A minibinder for a Streptomyces glyoxalase-like domain protein

Let us begin with an arginine. It sat on a helix near the end of our target, a glyoxalase-like domain protein from Streptomyces, and the binder met it with both acidic side chains and backbone. Beyond it lay strands and loops rich in aromatic residues.

Here is the target: MTILKTYARLWADDLDRALPLLEQLTGEQPHLRVTFHAVGLGAIGDFLVIAGPAEERAKYSHASATVVVDDLDALQATLESADATINTPATDGPTGRFLYARHADGAGVEYVEWNAELVRRLIHA

And here is the starting minibinder, 64 residues long: SSAERLAAIFDALQNYDPDDPESRRRGFDALVAFMRLLREEGDAAGITDEDVEALAIYFSIMMQ

Backbone model:
Amino acid sequence: MTILKTYARLWADDLDRALPLLEQLTGEQPHLRVTFHAVGLGAIGDFLVIAGPAEERAKYSHASATVVVDDLDALQATLESADATINTPATDGPTGRFLYARHADGAGVEYVEWNAELVRRLIHA
Amino acid sequence: SSAERLAAIFDALQNYDPDDPESRRRGFDALVAFMRLLREEGDAAGITDEDVEALAIYFSIMMQ
Repeated sequence: MTILKTYARLWADDLDRALPLLEQLTGEQPHLRVTFHAVGLGAIGDFLVIAGPAEERAKYSHASATVVVDDLDALQATLESADATINTPATDGPTGRFLYARHADGAGVEYVEWNAELVRRLIHA
Repeated sequence: SSAERLAAIFDALQNYDPDDPESRRRGFDALVAFMRLLREEGDAAGITDEDVEALAIYFSIMMQ
């Protein structure tokens, strides 16, 4: 099992206010900036900024990171052996599979296995 | 047209309401449609890496 990509999630009121510091720190421009439902998503370097009204972004605040792996079943076995709780069981969909876990230390993390097409395009491009 | 299909996909996702089961179904169907379009048309449809990343992130964050 290999971690392919990690997004550190950050929460903000407004992408336009949050992104300039991250541009300065990373030396990069955002490579993703979109709006979905009442929130904006901005990806820059390894950060994923979730921005919007506090009540809207709070719906997504139970996980502080999104971690893309090549084998979600192996990952889940490792998490369970380390006394993590699987809050959202492995859920299949068109883009791949995901689960949400809370580590024994309290960290909330989304773990994702992308399908081969997304891995080819987003990881191995 | 591929451009019209892609626009419809993003419209369904932008109007997503996680508390409405019908909206969740439409979001799931939009992701299925996106993956079909990507497989059928690939780069010819004008699908960008930004589009692909947005949809990949959408599924697990918004559909949870």

Every structure and every binding outcome here was computed, not measured.

That arginine was the target's Arg121. The binder had three helices. The first lay beside the target's Phe36 and His37, the second reached from its Pro94 loop to its Glu117, and the third ran from Arg121 across its strands. Each design made replacements in the best binder so far, which I will call the template. As we go, try to guess each outcome from the chemistry.

1. We start with Ser60→His/Gln64→Trp. Ser60, in the binder's third helix, lay against the target's Phe98 and hydrogen-bonded to its Glu110 and, through the backbone, its Tyr100. Gln64, at the binder's tip, also bonded to that tyrosine. The predicted interface was far worse than the template's. The binder could not be placed reliably. Crowding by the larger rings was plausible, but this pair alone could not tell us which was responsible.

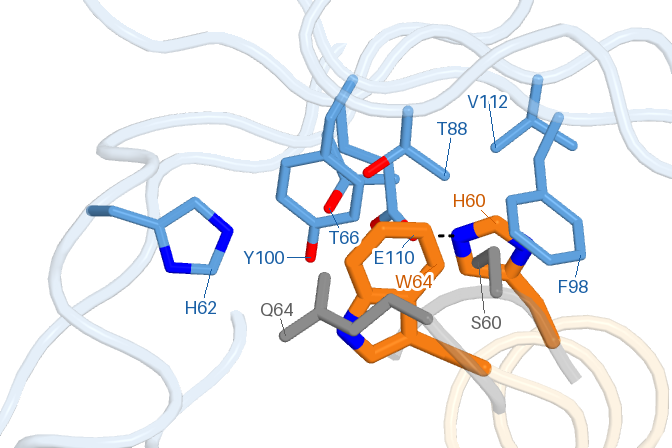
Ser60→His/Gln64→Trp, with old side chains gray, new ones orange, and target residues, including Phe98, Tyr100 and Glu110, blue. In every panel, a dashed line is a polar contact in that particular model; the text counts only contacts that most of the models share.

2. Next came Ser60→His alone, exchanging the hydroxyl that bonded to the target's Glu110 for a ring. It seemed to diminish predicted affinity greatly. Again no dependable pose emerged, so the histidine was enough to cause such a loss. I infer that the space beside the target's Phe98 and Glu110 suited a small hydrogen-bond donor.

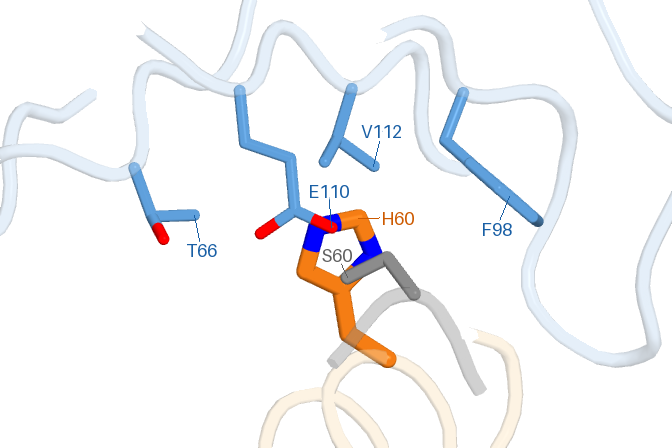
Ser60→His beside the target's Thr66, Phe98, Glu110 and Val112.

3. Glu50→Val took us to the start of the third helix, where the glutamate touched the target's Leu32 and bonded to the backbone of its Arg33. Following this replacement, the target was predicted to be bound about as well as by the template, which stayed in place. Valine rested on the target's His31 instead, suggesting that the hydrogen bond was dispensable.

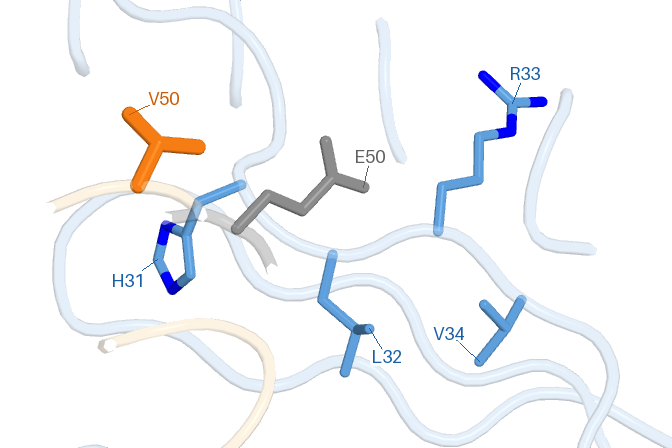
Glu50→Val along the target's His31, Leu32, Arg33 and Val34.

4. Now consider Ile47→Asp/Ser60→Phe. The backbone of Ile47, in the loop before the binder's third helix, bonded to the target's Arg121, and the serine bonded to its Glu110. Introducing the pair was predicted to lower binding sharply. There was no trustworthy pose to inspect. Another ring in place of the serine fitted the crowding idea, though the aspartate may have contributed.

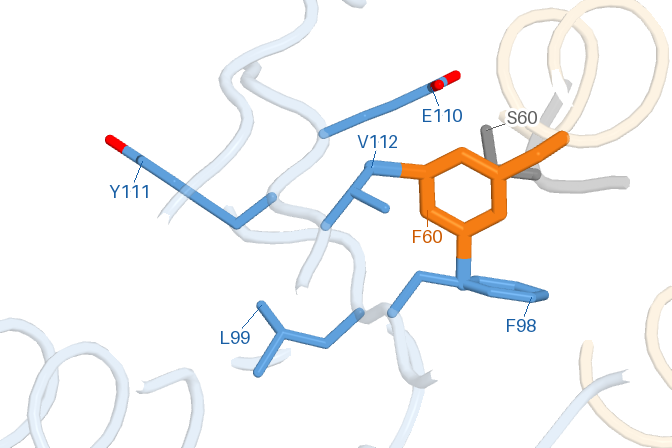
Ser60→Phe near the target's Phe98, Glu110 and Val112.

5. Asp17→Leu changed the loop after the binder's first helix, where the aspartate only grazed the target's His37. The computed interface was much poorer than the template's. No pose could be assigned with confidence, and so faint a contact did not explain the loss. Aspartates often stabilize turns, so perhaps this one helped shape the binder's own loop.

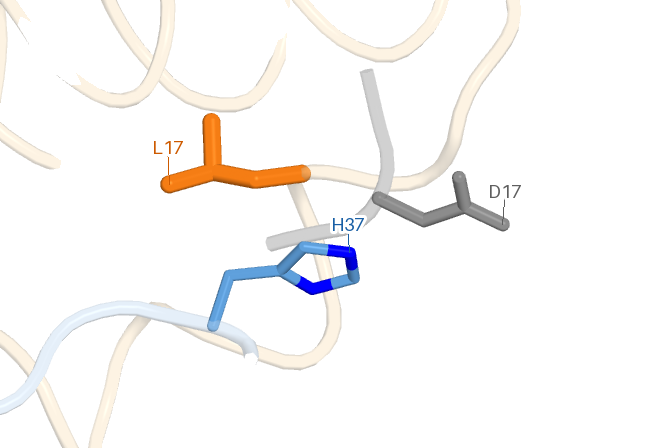
Asp17→Leu, laid onto the earlier design's pose, beside the target's His37.

6. Ile47→Leu swapped one isomer for another at the loop position whose backbone bonded to the target's Arg121. It seemed to leave predicted affinity intact, and the template was unchanged. Leucine made the same bond, as we might expect when a contact uses the main chain and the side chains are so alike.

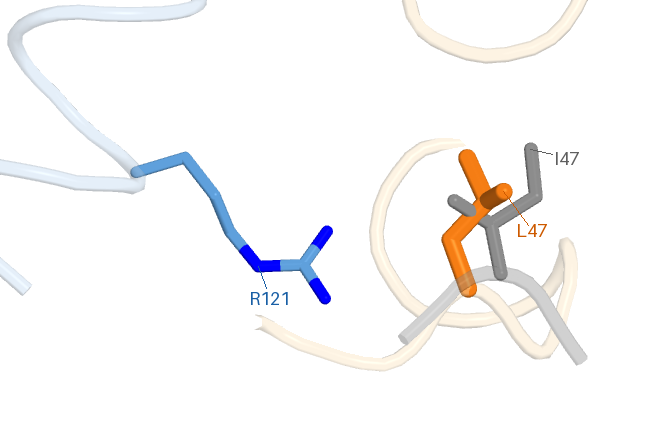
Ile47→Leu next to the target's Arg121.

7. Phe59→Leu replaced a third-helix ring that lay against the target's Asp92, Gly93, Pro94 and Phe98. After this replacement, the target was expected to be bound less well than by the template. Leucine reached only the target's Thr95. It probably covered less of that loop than the ring had, with no polar group to offer in exchange.

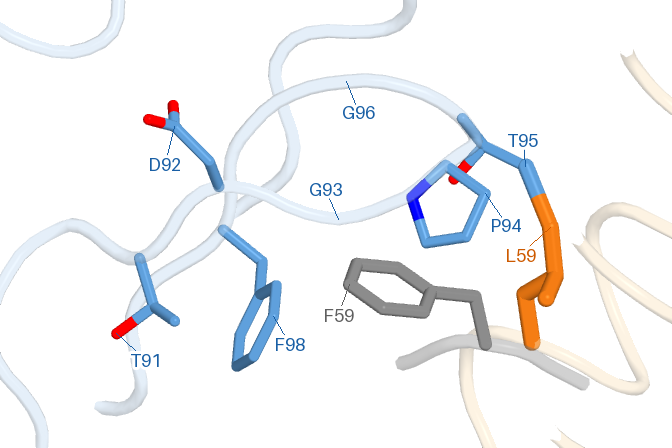
Phe59→Leu beside the target's Thr91 to Gly96 stretch and Phe98.

8. Val32→Leu lengthened a side chain in the binder's second helix that leaned on the target's Pro94. Introducing it was predicted to leave binding about the same, and it was not carried forward. Leucine met the same proline, while other contacts came and went. Apparently either aliphatic residue could serve here.

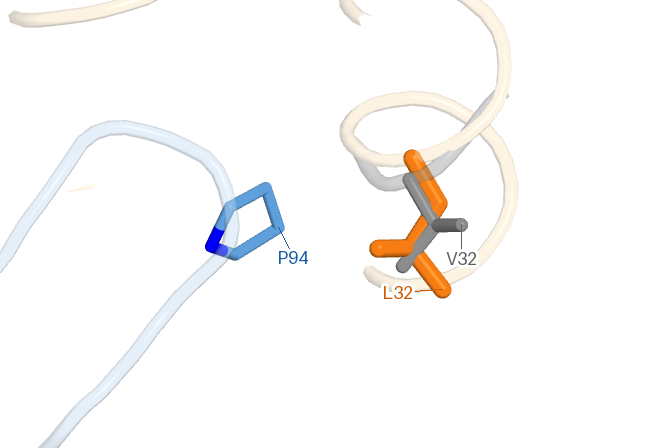
Val32→Leu next to the target's Pro94.

9. Ala56→Pro fell within the third helix, where the alanine touched the target's Trp114. The predicted interface was roughly equal to that of the template, which kept its alanine. Proline still touched the tryptophan, although backbone bonds to the target's His37 and Arg121 were lost elsewhere. Proline usually strains a helix, so its compact, nonpolar ring may have fitted well enough to offset that cost.

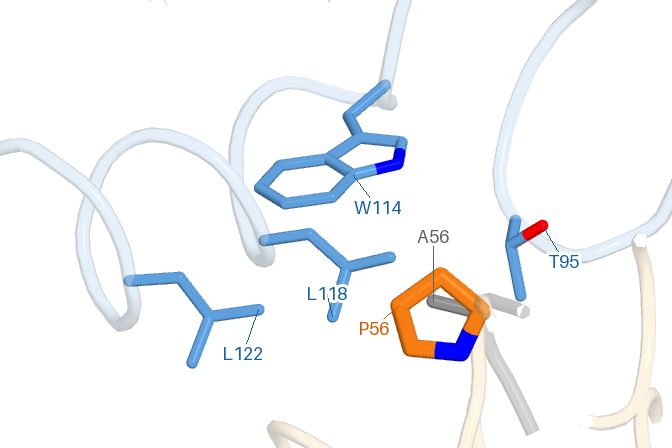
Ala56→Pro among the target's Thr95, Trp114, Leu118 and Leu122.

10. Ile47→Val/Met62→Glu paired the loop residue bonded to the target's Arg121 with a methionine, late in the third helix, that contacted the target's Phe36, Leu41 and Tyr60. The pair seemed to diminish modelled affinity severely. It left the binder without a reliable placement. I suspect the charge brought to a hydrophobic patch, since the loop had accepted leucine, but neither replacement was tried alone.

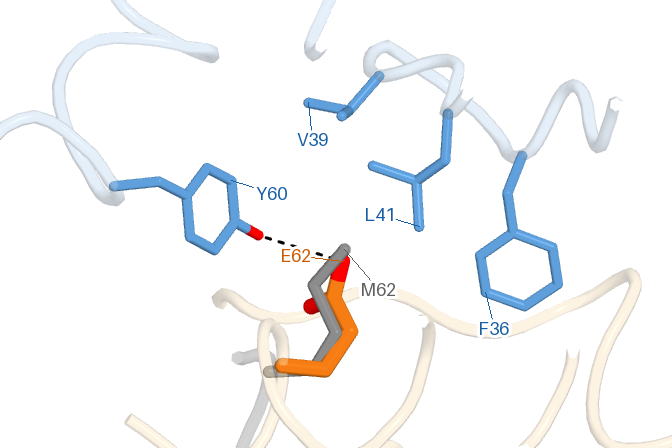
Met62→Glu near the target's Phe36, Val39, Leu41 and Tyr60.

11. Gln64→Lys returned us to the binder's last residue, which touched and hydrogen-bonded to the target's Tyr100. With this replacement, the target was predicted to be held about as well as before, so the template stood. Lysine bonded to the backbone of the target's Lys59 and lay along its Tyr60, His62, Phe98 and Tyr100. The wider reach brought no evident gain, perhaps because a flexible chain end is costly to pin down.

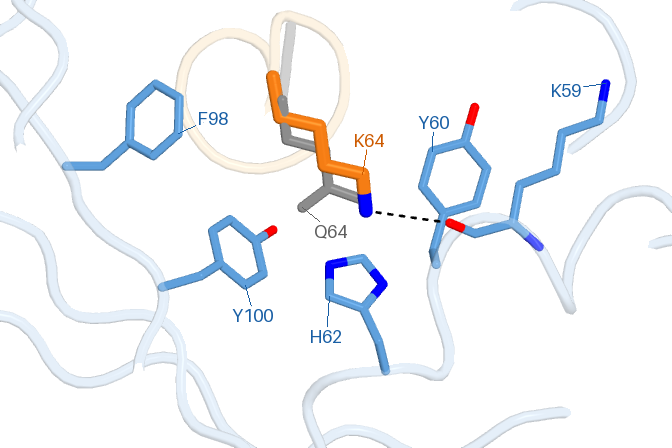
Gln64→Lys among the target's Lys59, Tyr60, His62, Phe98 and Tyr100.

12. Ile57→Tyr sat midway along the third helix, where the isoleucine rested on the target's Tyr7 and Leu48, both in strands. Introducing it lowered predicted binding by a wide margin. No convincing pose was found. A long, rigid ring with a polar tip was probably too much to fit between the helix and those strands.

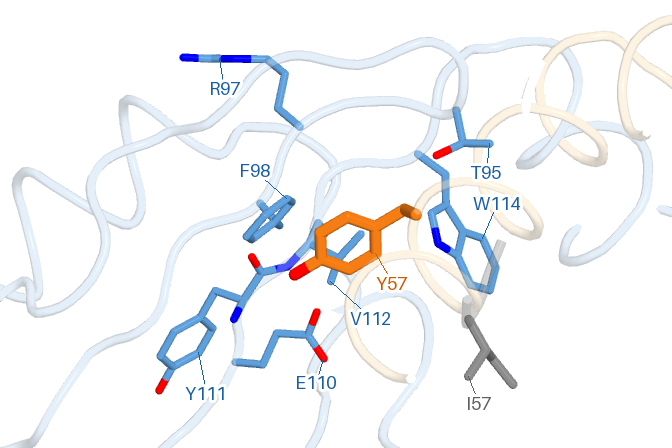
Ile57→Tyr, laid onto the earlier design's pose, near the target's Phe98, Glu110 and Trp114.

13. Glu50→Thr revisited the glutamate that met the target's Leu32 and the backbone of its Arg33. The modelled interface was about level with the template's, and the replacement was not kept. Threonine, like valine, settled against the target's His31. Neither the length nor the charge of glutamate appeared necessary.

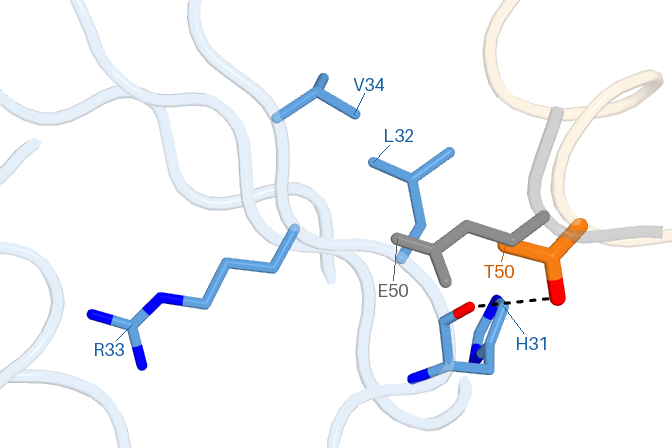
Glu50→Thr alongside the target's His31 to Val34 strand.

14. Ile61→Leu moved a branch point in a third-helix side chain that touched the target's Tyr60. It seemed to enhance predicted affinity, and this design became the template. Leucine kept the tyrosine and also reached the target's Phe36 and Leu41, while the binder's Gln64 gained a hydrogen bond to the target's Arg9. The same atoms, differently branched, probably filled the hydrophobic patch better, and leucine also sits more comfortably in helices.

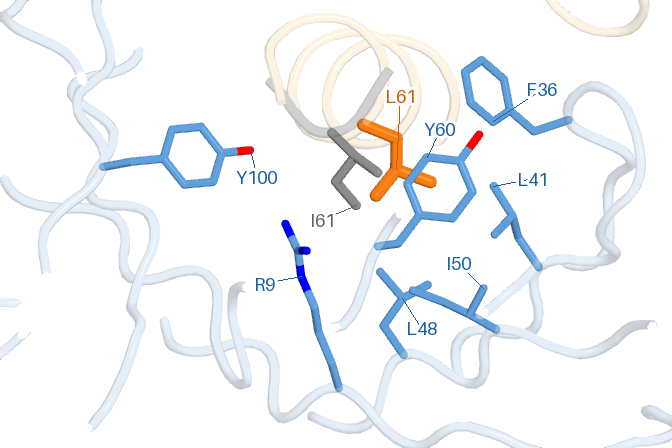
Ile61→Leu among the target's Arg9, Phe36, Leu41 and Tyr60.

15. Asp43→Pro/Ala56→Lys changed a loop aspartate that formed a salt bridge with the target's Arg121, along with the alanine against its Trp114. Following these replacements, the target was predicted to be bound more weakly than by the template. Proline touched the target's Ala125 and lysine stayed on the tryptophan, but the salt bridge vanished, as did the backbone bond from the binder's Ile47 to that arginine. Either the loosened loop or a charge in nonpolar surroundings could have been the cause.

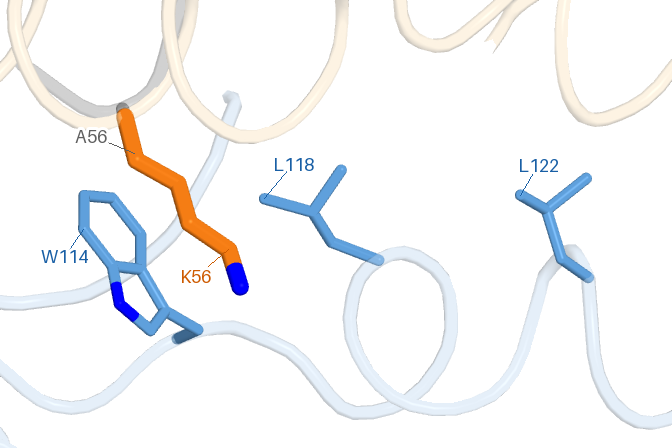
Ala56→Lys beside the target's Trp114, Leu118 and Leu122.

16. Leu55→Ala shortened a third-helix side chain that, in the current template, leaned on the target's Thr95. Introducing it was predicted to raise binding, and it joined Leu61 in the new template. Alanine scarcely brushed the threonine and no contacts appeared elsewhere, so the contacts did not explain the gain. Possibly the smaller residue gave that target loop more room.

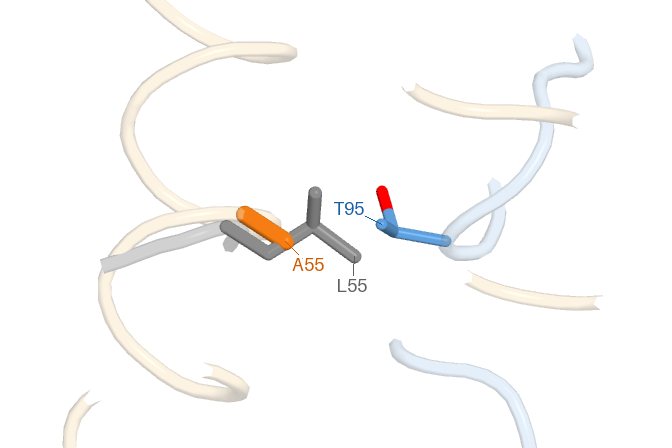
Leu55→Ala next to the target's Thr95.

17. Met62→Arg replaced the third-helix methionine, whose only target partner by now was Phe36. The predicted interface was worse than that of the template. Arginine hardly reached the ring. Together with the earlier design carrying glutamate here, this suggested a preference for a nonpolar side chain over either charge.

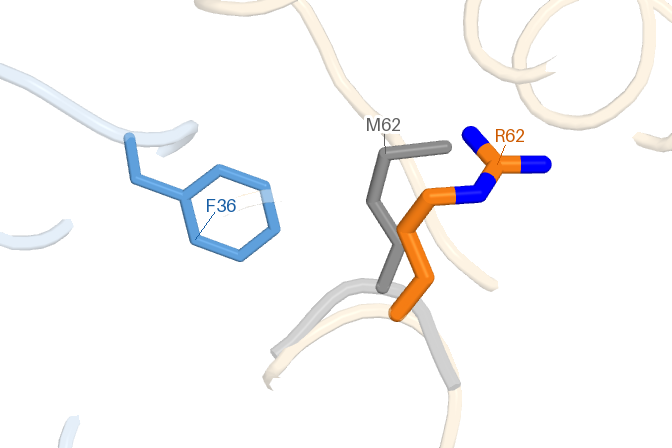
Met62→Arg beside the target's Phe36.

18. Asp49→Pro/Ser60→Glu altered two third-helix residues, the aspartate salt-bridged to the target's Arg121 and the serine bonded to its Glu110. Together they seemed to diminish computed affinity greatly. The binder took a different pose, in which proline had no lasting target contact and glutamate just skimmed the target's Ala116. Repulsion from Glu110, extra bulk and the missing salt bridge were all plausible causes that this design could not separate.

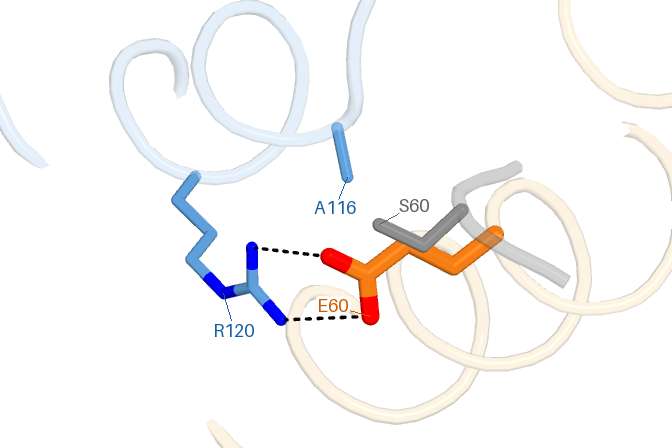
Ser60→Glu, with the old binder laid onto the new pose, near the target's Ala116 and Arg120.

19. Glu53→Leu/Phe59→Gln also lay in the third helix. The glutamate hydrogen-bonded to the target's Tyr7 and His31 and touched its Leu122, while the phenylalanine covered its Gly93, Pro94 and Phe98. Following these replacements, the target was predicted to be bound far better than by the template, and both were kept. Leucine nestled among the target's Tyr7, Leu32, Trp114 and Leu122. Glutamine bonded to the backbone of the target's Thr95 and Gly96, and to the threonine's side chain. Each plausibly matched its surroundings better, one in a greasy pocket and the other on a loop offering polar groups, but neither could be credited alone.

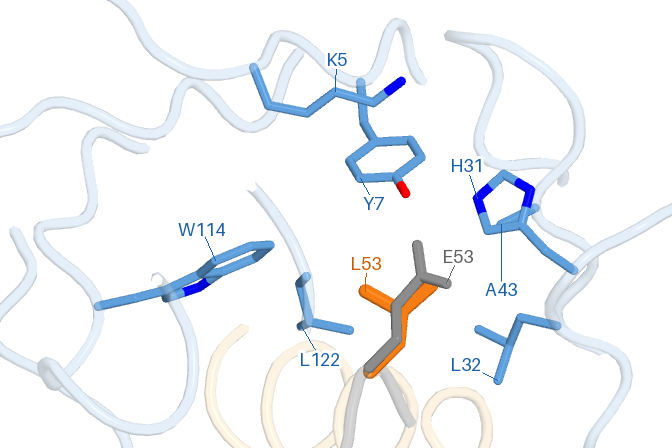
Glu53→Leu among the target's Tyr7, His31, Leu32, Trp114 and Leu122.

That design ranked highest in the series. It carried Glu53→Leu/Leu55→Ala/Phe59→Gln/Ile61→Leu, all in the third helix, and was predicted to bind far better than the starting design, with a confidently modelled interface.

Here is its sequence: SSAERLAAIFDALQNYDPDDPESRRRGFDALVAFMRLLREEGDAAGITDEDVLAAAIYQSLMMQ

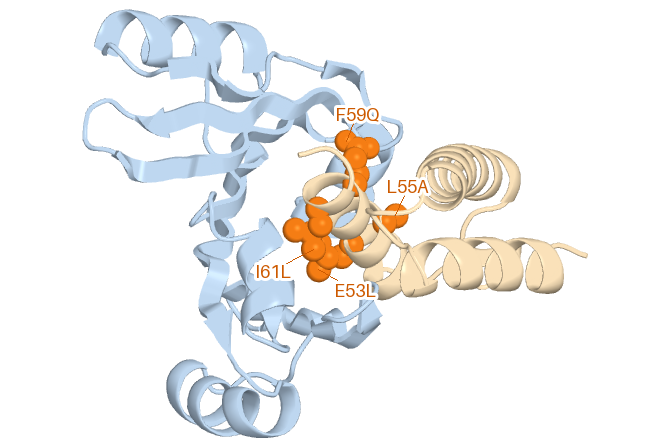
The final complex, with the target pale blue, the binder pale orange, and side chains that differ from the start as orange spheres.

So what did this target want from a binder? The predictions favored a third helix with a well-fitted nonpolar face: Leu53 in the pocket by the target's Tyr7 and Trp114, Ile57 on its Leu48, and Leu61 and Met62 at its Phe36 patch. They favored small residues at binder positions 55 and 60, alanine near the target's Thr95 and serine bonding to its Glu110. At binder position 59, leucine fared worse than phenylalanine, while glutamine, tried only together with Leu53, hydrogen-bonded to the target's loop in the best design. That design also still held our opening arginine, through the binder's Asp43, Asp49 and Ile47 backbone.

Binder positions 32, 47, 50 and 64 tolerated the single replacements tried, and position 56 accepted proline. The predictions went against designs with a large residue at binder position 60, tyrosine at 57, a charge at 62, or leucine in place of Asp17. They also went against both pairs that removed a salt bridge to the target's Arg121, although the partner replacements may have borne the blame.